# Reading a nanobody interface on phosphohistidine phosphatase

A leucine projects from a loop of the target, a phosphohistidine phosphatase from Actinomycetes, and the starting nanobody gathers framework and CDR3 side chains around it. The rest of the site mixes further leucines with charged and polar residues.

Target sequence: MKTLVLLRHAKAETENELGDHLRALSAKGRTQAARLGELIRAETEVDTVLVSSALRTKETYRLLSAEEAEWPSGTSMDALYEAGPRELMDILGELPEDKTSVMVVGHEPTMSSLAHLLHDAKDEIAQQIRLGVPTATACVIDVPVAWSELERNSCHVRAVIRPED

Starting nanobody: QVQLQESGGGLVQAGGSLRLSCAASGSTSGILFTGWYRQAPGKEREQVAGIFDDGSTRYADSVKGRFTISRDNDTVYLQMNSLKPEDTAVYYCAALALDVEDGFPTQPYWGQGTQVTVSS

Here is the predicted structure of the unmutated complex.
């Protein structure tokens, strides 16, 4: 059983004159991010982290991982900045199969769309994520297949977690 | 507070090279990103390349493979190879930082700009 965590970055400022990819976390976002680490670790260990190249996703991971030395180094990927759910699924499909607990720190609508695409039921969780998730929200997903075998309805979202419960 | 000083601009023939430098001073430990931007007459300013505090980089499609951004301590460099007349612009260094007192993002810091002119 593999685990996939799809995390939408924490709340960010609405603009930056240096470009959208440089929108920094807001004060609220920094508070959210600092609390995510323990919430995620309560659900799963994480051995691999892929982070969009945007500042807000980088800051989200840096803050959530700041207090514990056992978080892995995040891999910054420019491809995640604009990836749709199918592109993200392709990226995950190329992961080494010995990586058993993977977190992606990315953007809406892709985080919730991929979580919904992979989910194997039409239940309350499916409704919860169908139209999007708030900032700093992680979908914790059980992956009973190889990364190379990810497809529609092949996984199970077991939890949707965020700092305010 | 962060101050940025650019250098290395000038006139160069097409196909030539230039290396721009951006020296940062002041409260530099909070810098999250340093980037190069350029503005040609009558055009909007565009990002050319950037480097984050973790060392990761981004490039505009128009310069990929020709330009390289790098950092050595508080100085960020832009190596520009295979220059084309369309690269002619004023090049500005910009940085985004956190305020050391409260950890909140500051307004971006900008250098004064350095002219790059690529002749045919």
């Amino acid at each position: 059983m593999k685990t996939l965590v799809l995390l939408r970055h924490a709340k960010a400022e609405t603009e930056n004159e240096l470009g959208d990819h440089l929108r920094a976390l807001s004060a609220k976002g920094r508070t959210q991010a600092a609390r995510l680490g323990e919430l995620i670790r309560a659900e799963t260990e994480v051995d691999t982290v892929l982070v969009s190249s945007a500042l807000r996703t980088k800051e989200t991971y840096r803050l959530l991982s700041a207090e514990e030395a056992e978080w892995p180094s995040g891999t910054s990927m420019d491809a995640l900045y604009e990836a749709g759910p199918r592109e993200l699924m392709d990226i995950l499909g190329e992961l080494p199969e010995d990586k058993t607990s993977v977190m992606v720190v990315g953007h809406e609508p892709t985080m919730s769309s991929l979580a919904h695409l992979l989910h194997d039921a039409k239940d309350e969780i499916a409704q919860q994520i169908r139209l999007g998730v708030p900032t700093a929200t992680a979908c914790v997903i059980d992956v009973p297949v190889a990364w190379s075998e990810l497809e529609r309805n092949s996984c199970h979202v077991r939890a949707v977690i965020r700092p305010e419960d | 507070q962060v101050q940025l000083q650019e250098s290395g601009g000038g006139l160069v023939q097409a196909g030539g090279s230039l290396r721009l430098s951006c020296a940062a001073s002041g409260s530099t430990s909070g810098i999250l990103f340093t980037g190069w931007y350029r503005q040609a007459p009558g055009k909007e300013r565009e990002q050319v390349a950037g480097i984050f505090d973790d060392g990761s980089t981004r490039y505009a499609d128009s310069v990929k493979g020709r330009f390289t951004i790098s950092r050595d301590n508080d100085t960020v460099y832009l190596q520009m190879n295979s220059l084309k007349p369309e690269d002619t612009a004023v090049y500005y260094c910009a940085a985004l930082a956190l305020d050391v007192e409260d950890g909140f993002p500051t307004q971006p810091y900008w250098g004064q700009g350095t002219q790059v002119t690529v002749s045919s």

That leucine is target L18, with numbering sequential along each chain rather than by an antibody scheme. All structures and binding effects described here are computed, and none is an experimental measurement. Each design is made from the running best and compared with it.

## Design 1: S56→T

Binder S56, in CDR2, hydrogen-bonds to target K58. The mutation to threonine is expected to enhance affinity, and it is carried forward.

T56 keeps the bond and also rests against target S76. Nearby, binder D54 gains a hydrogen bond to that serine, and binder F52 reaches target H21. The branched side chain may fill the space better.

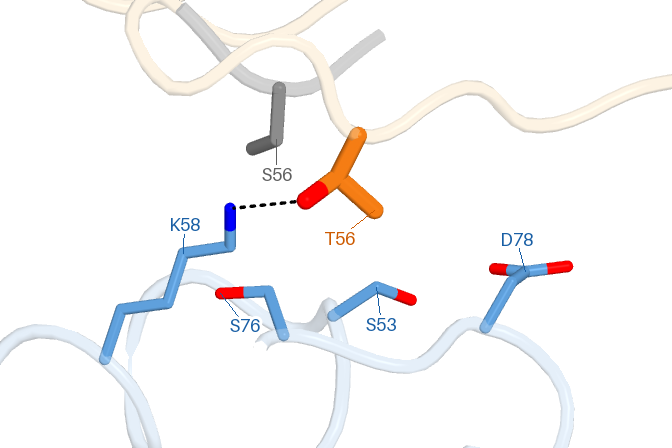
S56→T, with the old side chain in gray, the new one in orange, and target S53, K58, S76 and D78 in blue. The close-ups each come from a single predicted structure, whose polar contacts are dashed; the text follows the consensus of the predictions, so the two can differ.

## Design 2: R58→K

In CDR2, binder R58 lies against target H21, D78 and Y81, forming a salt bridge with D78. With lysine, predicted binding is much weaker, so arginine stays.

The lysine retains the salt bridge and the H21 contact but loses the packing against D78 and Y81. A salt bridge from binder R45 to target E17 also disappears. Positive charge alone seems insufficient, and arginine's broad, flat end may matter.

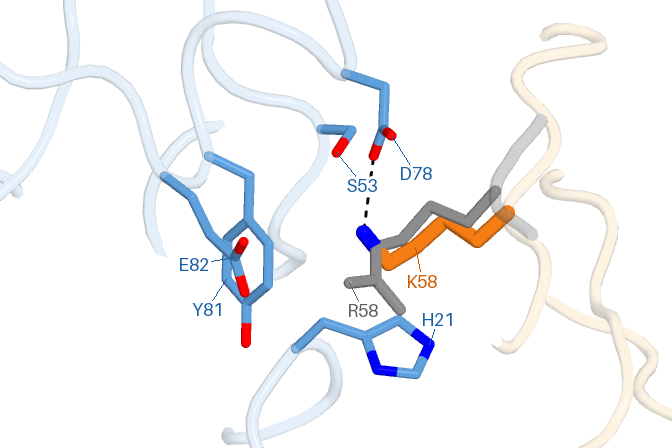
R58→K beside target H21, S53, D78, Y81 and E82.

## Design 3: F52→Q

The ring of binder F52, in CDR2, touches target H21, L22, S53 and K58. Glutamine leaves predicted binding about the same, and the running best keeps F52.

Q52 exchanges that packing for a hydrogen bond to the backbone of target S53. Other binder residues gain packing, including L96 against target L22, while hydrogen bonds to target H21 and K58 are lost. These changes plausibly cancel.

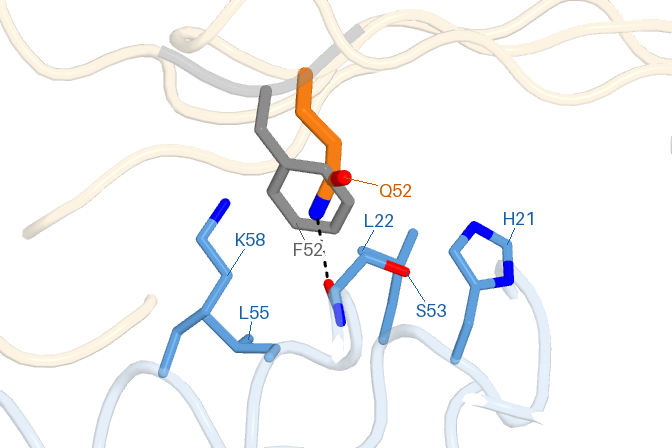
F52→Q among target H21, L22, S53, L55 and K58.

## Design 4: F33→L

Binder F33, in CDR1, sits against target H21 and L22. Leucine is strongly disfavored by the calculation and is dropped.

The mutant cannot be placed reliably on the target, so there are no new contacts to interpret. Since both side chains are hydrophobic, one possibility is that this position needs a flat ring.

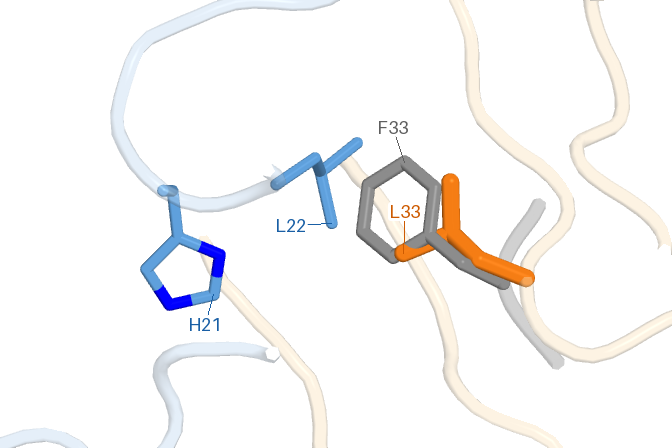
F33→L with target H21 and L22.

## Design 5: P108→A

In CDR3, binder P108 contacts target E17 and L18. Alanine is predicted to be helpful and joins the running best.

A108 touches the same residues, and the contact changes lie elsewhere. Binder L96 now meets target L18, and binder T106 hydrogen-bonds to target E13 through both backbone and side chain, although some framework and CDR2 contacts lapse. Removing proline's backbone constraint may let CDR3 settle more closely onto the target.

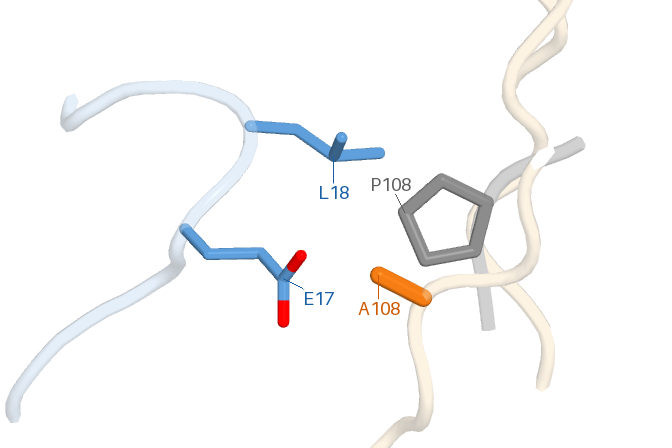
P108→A next to target E17 and L18.

## Design 6: D54→E, L96→I and F104→L

Binder D54, in CDR2, forms a salt bridge with target K58. In CDR3, L96 touches target L18 and L22, while F104 covers target S26, A27 and R30. Together the mutations are expected to reduce affinity sharply, and none is kept.

E54 preserves the salt bridge, I96 trades target L22 for L55, and L104 reaches only A27. Binder T106 also loses its hold on target E13. A shifted CDR3 could explain the result, but no single mutation can be blamed.

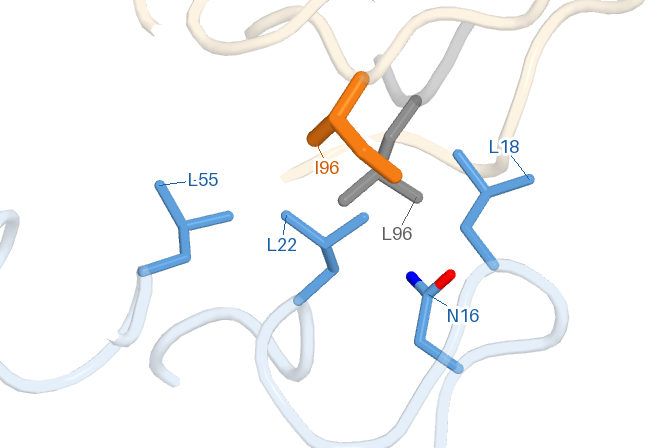
L96→I with target N16, L18, L22 and L55.

## Design 7: L98→R, F104→G and P105→K

These mutations all fall in CDR3. Binder L98 grazes target R30, F104 lies over target S26, A27 and R30, and P105 just brushes target E13. The combination is favored by the calculation and becomes the running best.

R98 forms a salt bridge with target E59, hydrogen-bonds to the backbone of target L25, and lies against target R30 despite their like charges. The G104 backbone bonds to R30, while K105 remains marginal. The new polar contacts probably outweigh the repulsion, though this design cannot apportion the credit.

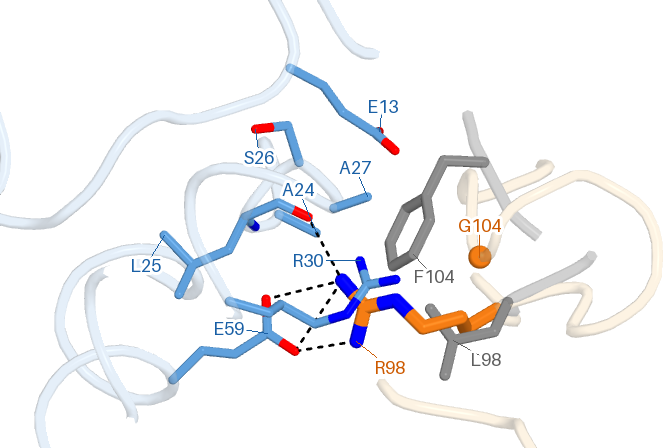
F104→G and L98→R near target L25, S26, A27, R30 and E59.

## Design 8: L32→D

Binder L32, in CDR1, makes a hydrophobic contact with target L55. Aspartate is predicted to be very harmful, so leucine remains.

D32 loses that contact and sits close to target E59. The likely cost is twofold: nonpolar packing disappears, and negative charges are brought together.

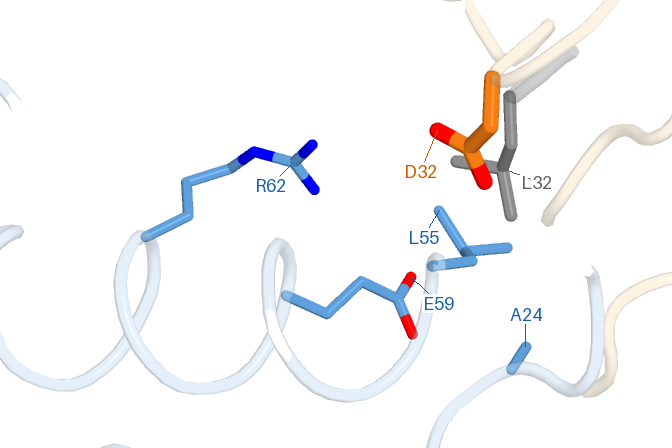
L32→D facing target A24, L55, E59 and R62.

## Design 9: F33→H

In the running best, binder F33 leans on target L22. Histidine is predicted to be harmless but offers no clear gain, and F33 is retained.

H33 still touches L22, although binder Y37 loses its packing and hydrogen bond with target L18. Set beside the leucine result, this suggests that a flat ring matters more here than hydrophobicity alone.

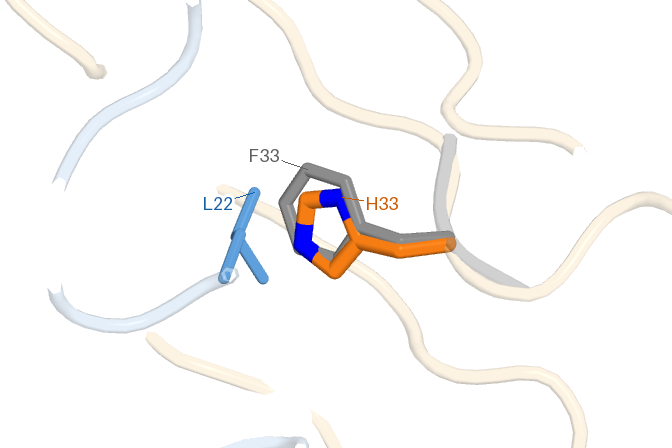
F33→H beside target L22.

## Design 10: L32→Y

Binder L32, the CDR1 partner of target L55, now becomes tyrosine. Predicted binding is far weaker, and the mutation is discarded.

Y32 still meets L55, so the contacts do not explain the loss. Taken with the aspartate result, it hints that the position prefers a nonpolar side chain of moderate size.

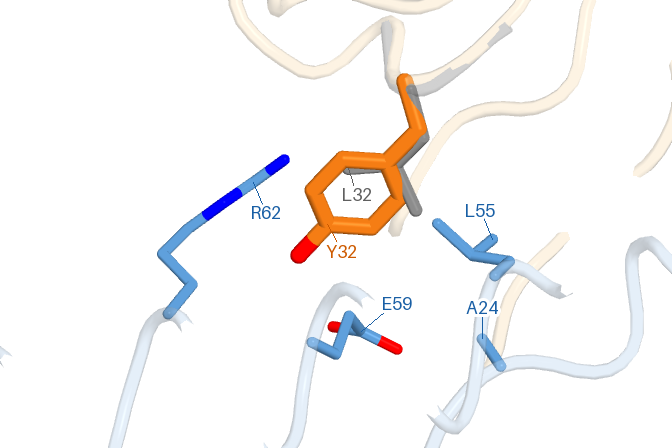
L32→Y with target A24, L55, E59 and R62.

## Design 11: T56→I

Binder T56 hydrogen-bonds to target K58. The calculation finds little to choose between threonine and isoleucine, so T56 stays.

I56 gives up the bond and rests against target S76. Around target H21, binder Q47 gains a hydrogen bond, while binder R58 loses one and F52 loses contact. Threonine and isoleucine both branch at the beta carbon, unlike serine, so that shape may count for more than the hydroxyl.

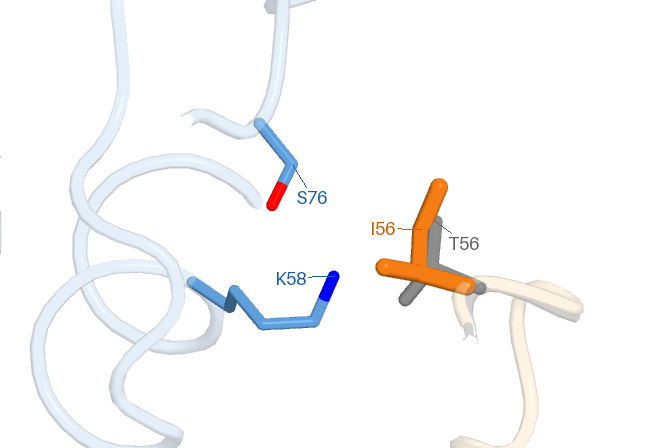
T56→I near target K58 and S76.

## Design 12: G104→F

Binder G104 bonds through its backbone to target R30, and this mutation restores the starting phenylalanine. Expected affinity is essentially unchanged, and the running best keeps glycine.

F104 replaces the hydrogen bond with packing against R30, which appears to serve about equally well. The gain in design 7 therefore probably owes more to R98, K105 or both than to glycine.

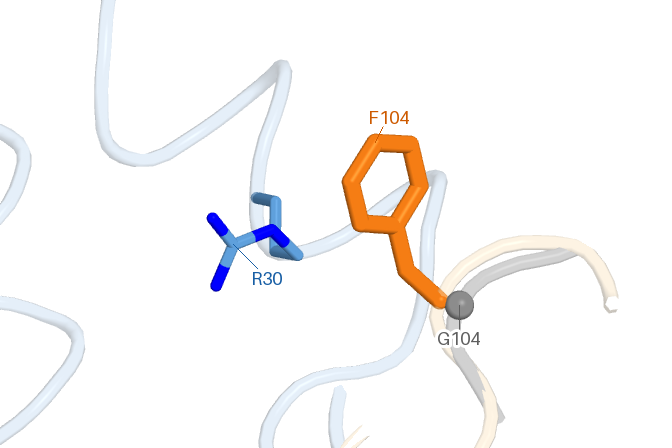
G104→F alongside target R30.

## Design 13: R98→D

Binder R98 pairs with target E59, bonds to the backbone of target L25 and lies along target R30. Reversing its charge is expected to reduce affinity, so arginine is kept.

D98 loses these interactions and places a negative charge near E59, without forming a salt bridge to R30. As at binder position 32, an acid seems poorly suited to the neighborhood of that glutamate.

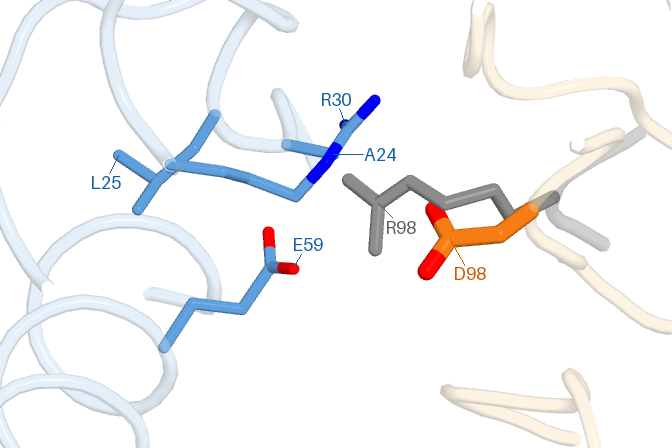
R98→D among target A24, L25, R30 and E59.

## Design 14: R58→Y

At this stage binder R58 hydrogen-bonds to target H21 and S53, lies against H21 and forms a salt bridge with target D78. With tyrosine, predicted binding holds roughly level, and R58 remains.

Y58 makes only glancing contact with H21, so the contacts do not account for this tolerance. Lysine keeps the salt bridge yet fares much worse, which suggests that the bridge is not decisive. A large planar group may be the useful feature that arginine and tyrosine share.

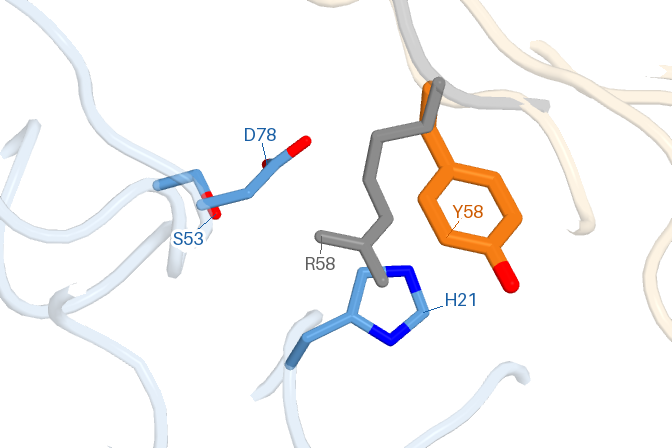
R58→Y with target H21, S53 and D78.

## Design 15: T106→Y

In CDR3, binder T106 nestles against target E13 and hydrogen-bonds to it through backbone and side chain. The calculation strongly disfavors tyrosine, which is not adopted.

Y106 leaves E13, touches target A24 and hydrogen-bonds to target R30 and E59. Meanwhile, binder R98 loses its bond to target L25, and binder A94 parts from target L18. The bulky ring probably rearranges CDR3 at a cost that its own new bonds cannot repay.

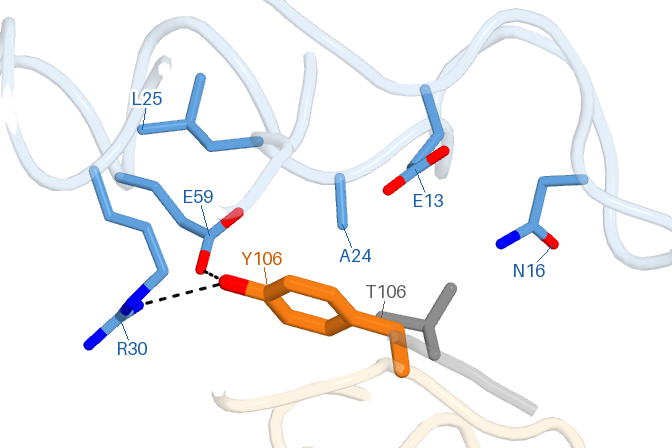
T106→Y amid target E13, A24, L25, R30 and E59.

## The final design

The overall best is design 7, which carries S56→T, L98→R, F104→G, P105→K and P108→A. Its predicted binding is much stronger than that of the starting nanobody, and its interface is modelled with confidence.

Final nanobody: QVQLQESGGGLVQAGGSLRLSCAASGSTSGILFTGWYRQAPGKEREQVAGIFDDGTTRYADSVKGRFTISRDNDTVYLQMNSLKPEDTAVYYCAALARDVEDGGKTQAYWGQGTQVTVSS

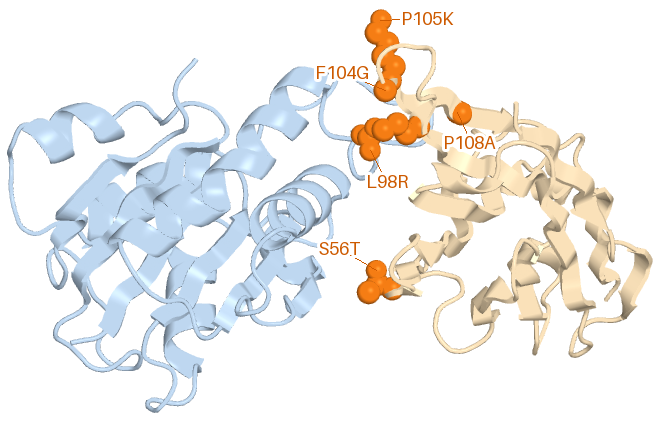
The whole final complex, with the target in pale blue, the binder in pale orange and side chains that differ from the start as orange spheres.

## What this target wants from a binder

The predictions favor covering the target's leucines. Binder Y37, A94, L96, A108 and W110 surround target L18, with alanine preferred to proline at 108. Against target L22, binder position 33 does best with a ring, either phenylalanine or histidine. Against target L55, leucine is the best residue tried at binder position 32.

Around this core, the favored CDR3 has threonine at 106 facing target E13 and arginine at 98 facing target E59, while 104 accepts glycine or phenylalanine. In CDR2, D54 pairs with target K58, and the calculation prefers a beta-branched residue at 56, with arginine or tyrosine at 58 and phenylalanine or glutamine at 52 serving about equally.

The predictions argue against acids at binder positions 32 and 98, tyrosine at 32 or 106, leucine at 33 and lysine at 58. They also counsel caution with any CDR3 change that pulls binder position 106 away from target E13.